Designing a Minibinder against a Phage Integrase Family Protein

The target is a phage integrase family protein from Chryseobacterium, a relative of enzymes that cut and rejoin DNA; the chain used here may be only one domain of it.

Target sequence: MTKEELSKIEKYQFTAERLQIVADMFIFCCYSGLAYNEMANLEKSHIINGFDGNEWINMKRAKTQQTLSIPLLNKSKMMIEKYKNVDETKVLPSLSNQKFNTYLKEIADIVGIDKRLTHHLARRTFATTVLLYNDVPMEIVSELLGHSKITITQEHYAKVVNKKVSEQMIKLNSKL

The binder is a 65-residue minibinder, built mainly from two helices joined by a short loop.

Starting design: MSRRRRRELRIFIRFLNRAFDEADKIYPDDDESYGEAVMELADRWRAEYRRRNRRRSGGDDDDDE

The two are predicted to dock like this:
Amino acid sequence: MTKEELSKIEKYQFTAERLQIVADMFIFCCYSGLAYNEMANLEKSHIINGFDGNEWINMKRAKTQQTLSIPLLNKSKMMIEKYKNVDETKVLPSLSNQKFNTYLKEIADIVGIDKRLTHHLARRTFATTVLLYNDVPMEIVSELLGHSKITITQEHYAKVVNKKVSEQMIKLNSKL
Amino acid sequence: MSRRRRRELRIFIRFLNRAFDEADKIYPDDDESYGEAVMELADRWRAEYRRRNRRRSGGDDDDDE
């Protein structure tokens, strides 16, 4: 999804609350790179203060049990703040995957986007439009998507990787 | 950015877009496996590109287009 298409969703004010919630959740995926099940299971306890003074998502991937560590971009923080009082434990409102996809179809029609909006498209948009096209190195993009050729079992190596991720995401926030 | 780096970036973007398309076919309903497959496929195609360039460059071509 292009920067212009993403901006259309970001700027549109939906009168139906169900559509505004799904649009905000889709935008959150575009700026966090979380899979749908990770976003749906994201809890306030997973938002920690990082070594760099920023907030990070810190949770385990269901399939690999590897720790997922993603610094929050400002646009993701805005969505967390918007929904902070909806639930005591969850970060975002709860919706079934079926409703999420159904309402995304309505959103695309209303906003005038000639593409099928899906959670896969949100992750593609994160990797391409948000990260890679803003000069984030491919190695950092791979790390943020949860694909790494290097195991995270060594603490000192994980600190070096997280420092590189932090530097790139701080730089990216200044461009967004 | 040099002409060589611009060319390499364009090629990586092409491989990445192909990887997204293929991973969507393989894992239409599994978003975690989708993301892992994208990076693995992109790395595979990037490695193949580097092997082909070594063969070509192994001749006597020093053009850094």

Structures and outcomes alike are computed by models, and no experiment has checked any of them.

In the modelled starting complex, helix 1 of the binder lies along target helices. Its I13 packs against target Y133, N17 hydrogen-bonds to target R124, F20 packs on target R124 and A127, D21 forms a salt bridge with target R124, and D24 hydrogen-bonds to target H120. The loop carries negative charge towards a basic region: binder D30 pairs with target K63, and binder D31 pairs with target R123 while also touching A35, Y36, H119 and H120. On helix 2, binder Y34 packs on target H120, M39 on S142, L145 and H147, and D43 on K149. Each step below changes the best design so far, called the reference.

1. The first step makes two swaps, F to W at position 20 in helix 1 and R to I at position 46 in helix 2. The takeaway for the pair is that predicted binding deteriorates. In the reference, binder F20 packs on target R124 and A127, while R46 only grazes target M138. The model finds no reliable placement for the variant, so its new contacts cannot be read. One possible reason is that the bulkier tryptophan fits poorly where phenylalanine sat, but the two swaps are not separated. The starting design remains the reference.

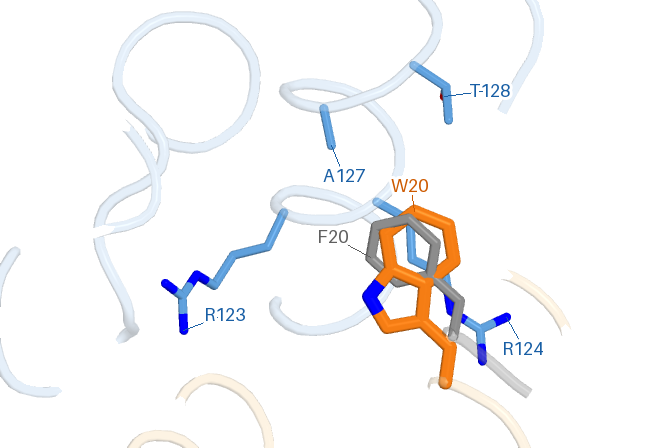
F to W at position 20, with the old side chain in gray, the new one in orange and target residues R123, R124, A127 and T128 in blue. The close-ups each come from a single predicted structure, whose polar contacts are dashed; some don't hold up in repeat predictions, and the text doesn't count them.

2. This step combines F to M at position 20 with D to H at position 30, in the loop. Predicted engagement of the target by the variant wanes. Binder F20 packs on target R124 and A127, and binder D30 holds a salt bridge with target K63. Again the variant has no trustworthy modelled pose. Histidine lacks aspartate's negative charge, so loss of the pairing with K63 may contribute, though the swap at position 20 could matter as much. The reference is unchanged.

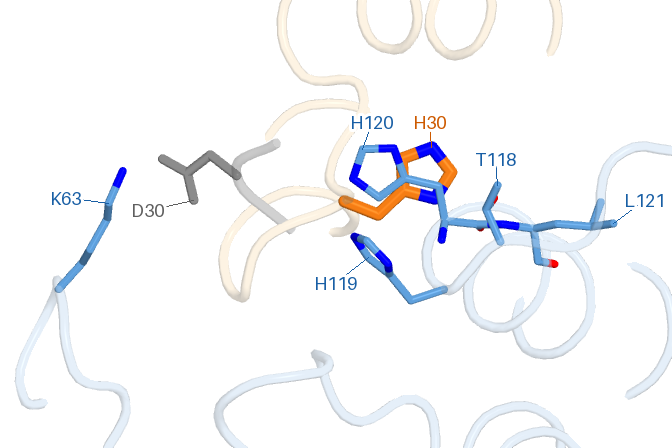
D to H at position 30, laid onto the earlier design's pose, with target residues K63, T118, H119, H120 and L121.

3. Three swaps come together here: D to Q at position 31 in the loop, and E to T at position 36 and M to A at position 39, both in helix 2. For the binder in complex with the target, this is a predicted affinity-reducing set. Binder D31 is the busiest of the three, with a salt bridge to target R123, a side-chain hydrogen bond to the backbone of Y36, and packing on A35, H119 and H120. M39 packs on target S142, L145 and H147, whereas E36 has only marginal contact. Glutamine is polar but uncharged, so it cannot replace the salt bridge, a likely part of the cost. The variant's own pose is unreliable, and the reference stays.

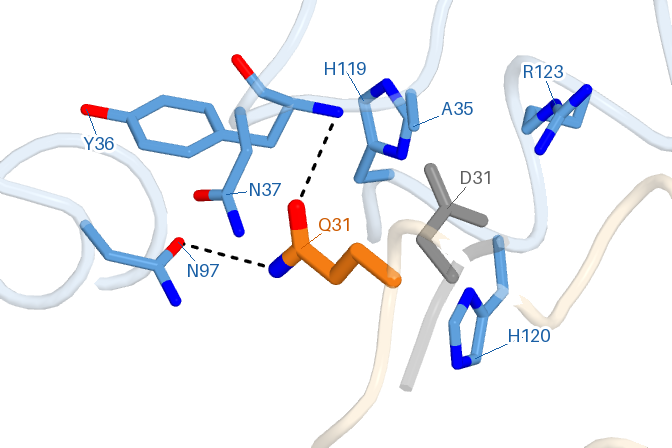
D to Q at position 31, with target residues A35, Y36, N37, N97, H119, H120 and R123.

4. The swaps are L to N at position 9 in helix 1 and Y to W at position 34, at the start of helix 2. The predicted binding call is improved relative to the reference. Binder L9 had no steady contact with the target, and N9 adds only a slight touch on target L132. Binder Y34 packed on target H120; W34 packs on both H120 and R123 and hydrogen-bonds to H120. The larger aromatic surface may help, but the contacts cannot divide the credit between the two swaps. Both are carried forward, and this design becomes the reference.

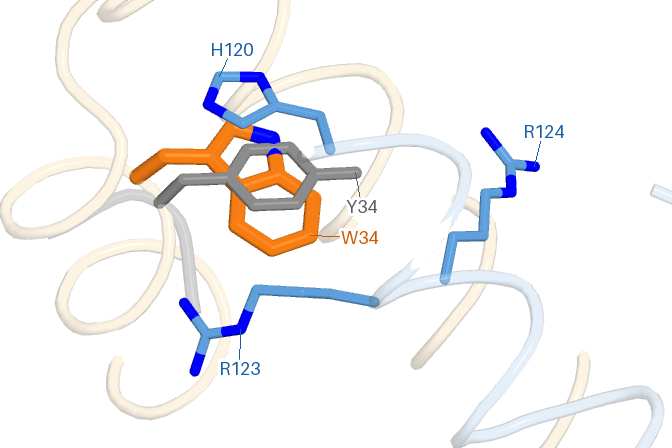
Y to W at position 34, with target residues H120, R123 and R124.

5. Now position 34 goes from W back to Y, alongside E to A at position 36 and M to A at position 39. The takeaway is that predicted binding holds steady. Binder Y34 keeps its packing on target H120 and hydrogen-bonds to that residue's backbone, but loses R123. A39 still packs on target L145, and W45 and R46 of the binder pick up contacts with M138, E139 and S142. Those gains may offset the losses. The result also leaves open how much W34 contributed in the previous step. The reference does not change.

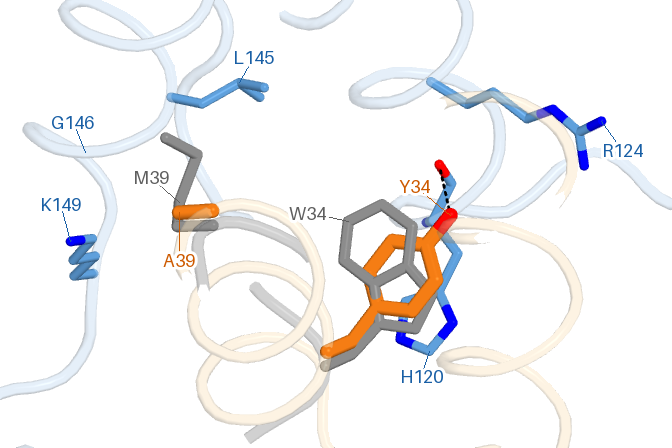
W to Y at position 34 and M to A at position 39, with the old binder laid onto the new pose and target residues H120, R124, L145, G146 and K149.

6. Two loop acids are replaced, D to K at position 31 and E to A at position 32. Predicted engagement of the target wanes sharply. In the reference, binder D31 forms a salt bridge with target R123, and binder E32 forms one with target R61. Lysine would place positive charge near arginine, and alanine has no charge to offer, so lost charge pairing is a reasonable inference. No dependable pose exists to confirm it, and the reference is kept.

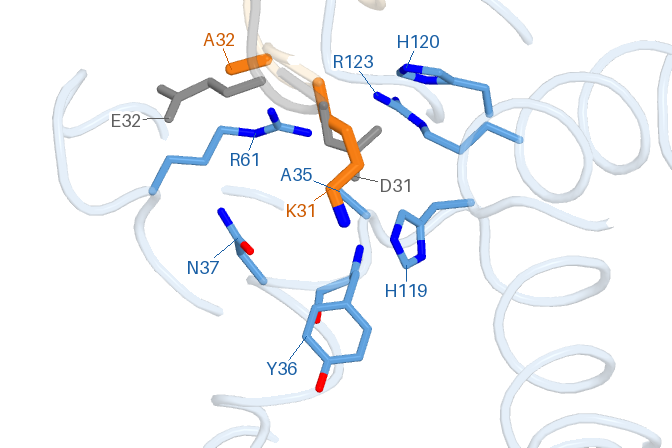
D to K at position 31 and E to A at position 32, with target residues A35, Y36, N37, R61, H119, H120 and R123.

7. This step sets L to F at position 16, in helix 1, beside D to L at position 30 in the loop. For the complex, the pair is a strongly affinity-reducing change by prediction. Binder L16 makes only light contact with target A127 and L132, and D30 only brushes H120. Such small contacts do not explain so large a drop. The larger phenylalanine may be hard to accommodate, but the variant's pose is too uncertain to show it. The reference stands.

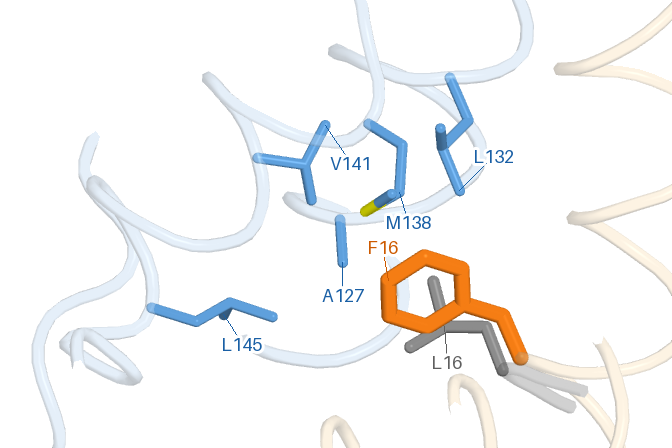
L to F at position 16, with target residues A127, L132, M138, V141 and L145.

8. Position 16 changes again, this time L to T, together with R to K at position 46. The predicted binding call is far weaker than the reference. Binder L16 lightly touches target A127 and L132, and R46 packs on M138. Lysine keeps the positive charge at 46, while threonine is smaller and more polar than leucine, so the loss of greasy surface at 16 is the likelier problem. That remains an inference, since no reliable pose is available. The reference is retained.

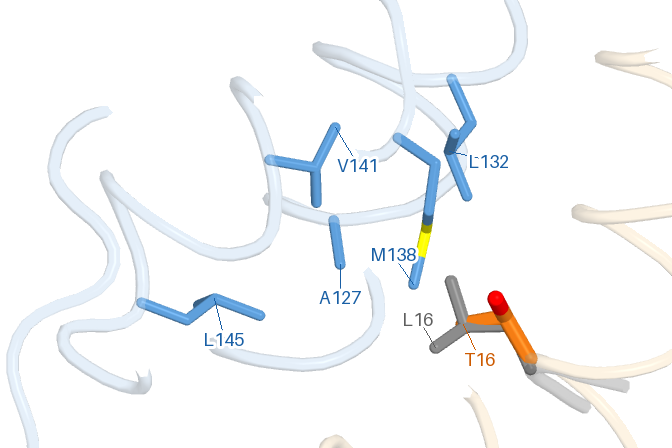
L to T at position 16, with target residues A127, L132, M138, V141 and L145.

9. Two helix 2 swaps are paired: E to R at position 40 and D to H at position 43. The takeaway is that predicted binding improves by a large margin. Binder E40 gives up a salt bridge with target K149, and R40 finds no steady partner. Binder D43 had only grazed target S142, whereas H43 packs on it and hydrogen-bonds to it. Elsewhere, N9 gains side-chain hydrogen bonds to the backbones of V136 and M138, even as D31 loses several contacts. The new polar pairing at S142 may help, though the swaps are not isolated. Both are carried into the new reference.

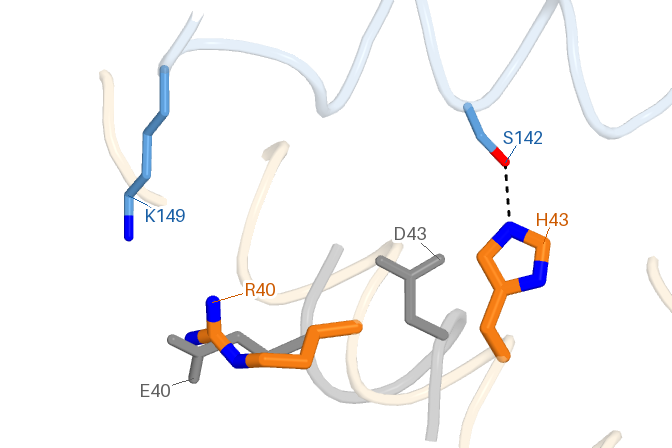
D to H at position 43 and E to R at position 40, with target residues S142 and K149.

10. The swaps are E to A at position 36 and H to N at position 43. Predicted engagement of the target falls steeply. Binder E36 had packed on target G146 and hydrogen-bonded to S148; A36 has no steady contact. N43 is polar like histidine but smaller, and it only grazes S142, without the hydrogen bond. Binder F20, P28 and D29 also lose contacts, while D31 regains A35 and the backbone of Y36. Either swap could be responsible on this evidence, and the reference remains.

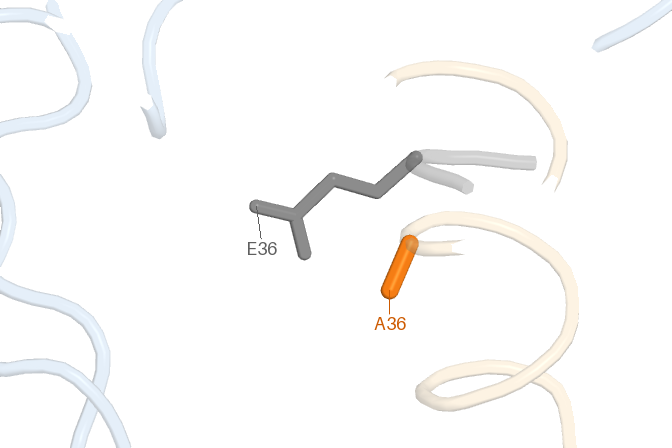
E to A at position 36, with the old binder laid onto the new pose and no target residue close enough to be drawn.

11. Three swaps are made: D to G at position 30, S to R at position 33 at the start of helix 2, and G to D at position 58 in the tail. For the complex, the set is affinity-neutral by prediction. Binder G30 gains a backbone hydrogen bond to target H120, in place of D30's faint contacts. R33 comes near target K63, a like-charge neighbour that should not help, and position 58 touches nothing before or after. Binder D24 gains a salt bridge with R124, while N9, N17 and D29 each lose a hydrogen bond. Gains and losses may roughly cancel. The reference holds.

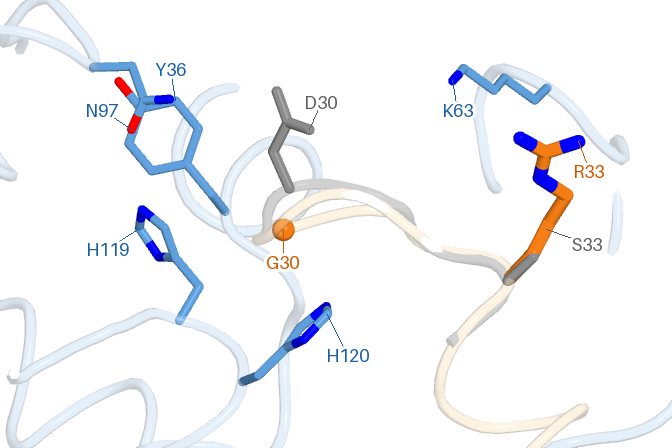
D to G at position 30 and S to R at position 33, with target residues Y36, K63, N97, H119 and H120.

12. Here F to W at position 20 returns, now with E to F at position 32. The predicted binding call is far weaker than the reference. Binder W20 packs on target R124, A127 and T128, one residue more than F20, so contact at that position does not explain the loss. Binder E32 hydrogen-bonded to target N37, though close to the like-charged E38; F32 instead packs on R61. The whole pose shifts, and R5 loses its salt bridge with E139. Replacing a charged side chain with a greasy one in this polar area may be costly. The reference is kept.

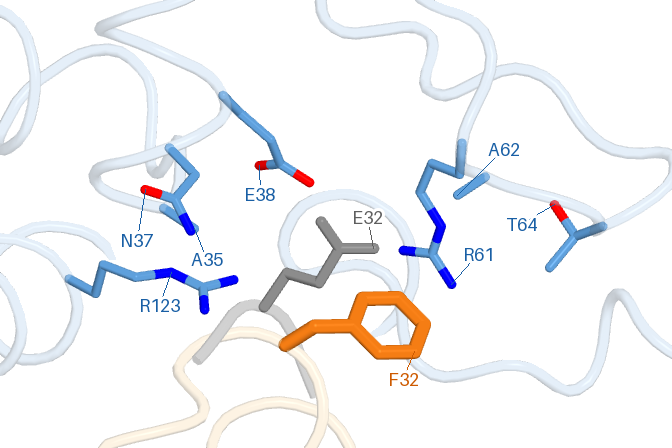
E to F at position 32, with target residues A35, N37, E38, R61, A62, T64 and R123.

13. D to G at position 30 is combined with E to A at position 36. The takeaway is that predicted binding holds steady. Binder G30 again makes a backbone hydrogen bond to target H120, while D29 loses its own. A36 keeps only a light touch on L145 and G146, without the hydrogen bond to S148. The new loop contact may compensate, but the pair shows at least that losing E36 need not be ruinous. The reference is unchanged.

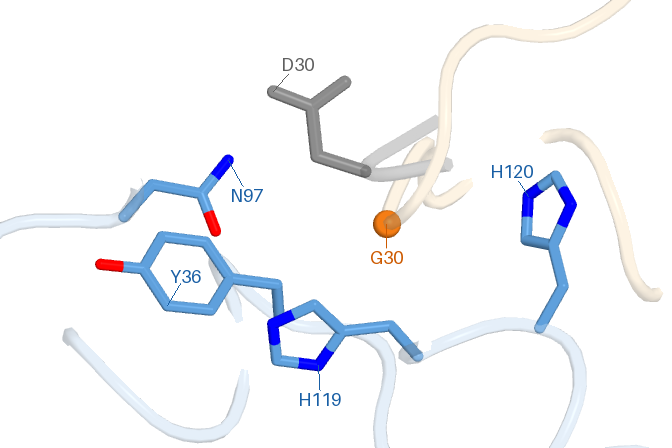
D to G at position 30, with target residues Y36, N97, H119 and H120.

14. E to A at position 36 now joins M to A at position 39. Predicted engagement of the target drops severely. Binder M39 packed on target V141, S142, L145 and G146; A39 merely grazes S142 and L145. A36 also loses its hydrogen bond to S148. Alanine offers far less greasy surface than methionine, a probable contributor, although the similar pair in step 5 was tolerated in a different reference and with a third swap. The reference stays as it is.

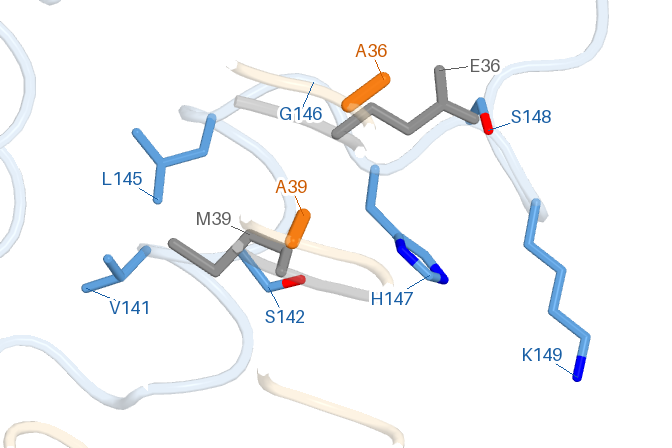
M to A at position 39 and E to A at position 36, with target residues V141, S142, L145, G146, H147, S148 and K149.

15. This step pairs R to K at position 6, in helix 1, with R to T at position 46. For the complex, it is a predicted affinity-neutral change. Both binder R6 and K6 lightly touch target D135, and the positive charge is conserved. T46 loses the packing of R46 on M138, while F20 exchanges T128 for L145 and E32 gains a backbone hydrogen bond to R61. Those shifts may balance. The reference is retained.

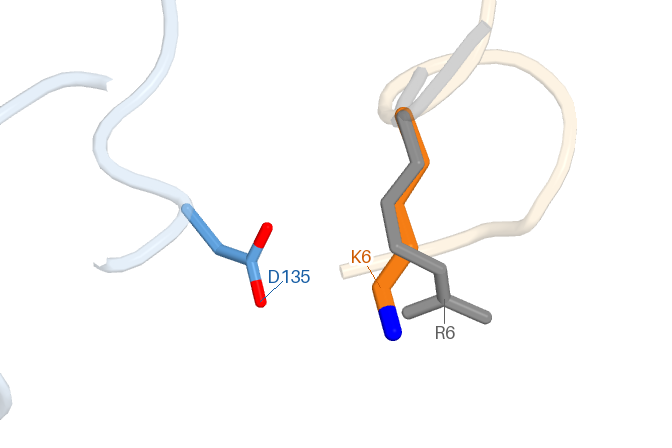
R to K at position 6, with target residue D135.

16. The swaps are E to R at position 8 in helix 1, D to G at position 30 and S to R at position 33. The predicted binding call is improved relative to the reference. Binder E8 only grazed target M138; R8 packs on it and forms a salt bridge with E139. G30 makes its backbone hydrogen bond to H120, and R33 again sits near the like-charged K63. Since the position 30 and 33 swaps gave no gain alongside the tail swap in step 11, R8's opposite-charge pairing is the likelier source, though it was never tried alone. All three are carried forward in a new reference.

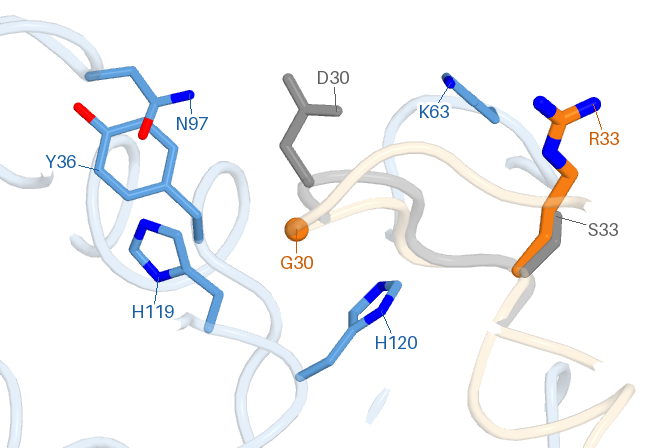
D to G at position 30 and S to R at position 33, with target residues Y36, K63, N97, H119 and H120.

17. Three swaps are made: R to P at position 10 in helix 1, and D to Q at position 29 and D to N at position 31 in the loop. The takeaway is that predicted binding deteriorates badly. Binder R10 only brushes target Y133, but D29 packs on T118 and H119 and hydrogen-bonds to the backbones of H119 and H120. D31 lies near R123. Proline commonly disrupts helices, and that alone might be enough, but the unreliable pose leaves the three effects tangled. The reference survives.

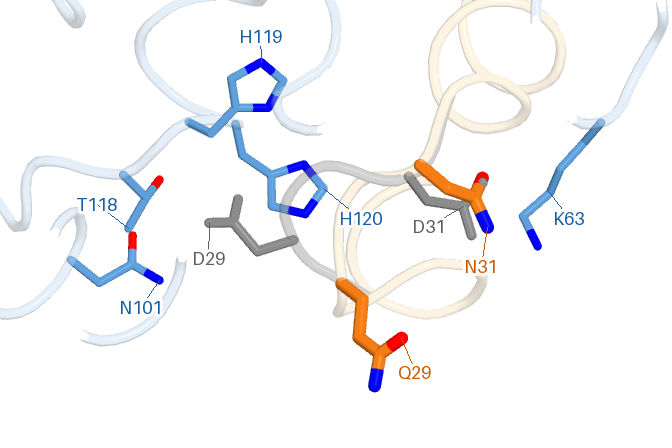
D to Q at position 29 and D to N at position 31, with target residues K63, N101, T118, H119 and H120.

The best design overall is therefore the one from step 16, predicted to bind far better than the starting design. It differs by N9, R8, G30, R33, W34, R40 and H43.

Final design: MSRRRRRRNRIFIRFLNRAFDEADKIYPDGDERWGEAVMRLAHRWRAEYRRRNRRRSGGDDDDDE

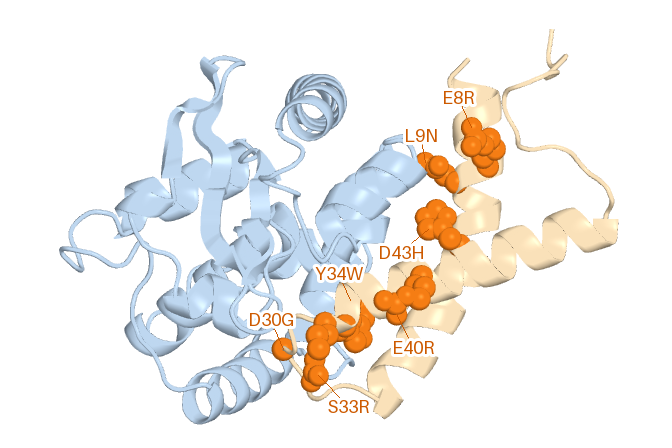
The whole final complex, with the target in pale blue, the binder in pale orange and the side chains that differ from the start as orange spheres.

What does this target want from a binder? The predictions favor a charge-matched helix 1. Near target D135 and E139, positive side chains suit positions 5, 6 and 8; near target R124, the acid at position 21 is well placed. Between them, position 16 seems to want leucine, since both the larger phenylalanine and the more polar threonine accompany large losses. Phenylalanine is the safer choice at position 20, as tryptophan and methionine appear only in weaker variants. Each of these swaps had a partner, so the lessons stay provisional.

In the loop, the predictions favor keeping acids at 29, 31 and 32, beside target histidines and arginines. Every replacement at these positions came with a loss, though never alone. Position 30 is more forgiving: glycine is tolerated, while histidine and leucine appear only in weaker variants.

On helix 2, an aromatic residue at 34 suits target H120, with tryptophan not clearly better than tyrosine. A methionine at 39 fills the area around V141 and L145, and its loss is costly in two of three trials. Histidine at 43 pairs well with S142, and asparagine seems a poor substitute. Position 36 tolerates alanine in some settings, and threonine at 46 passes without cost in one. Above all, avoid proline within helix 1, and avoid removing or reversing the loop's negative charge where it faces the target's basic residues.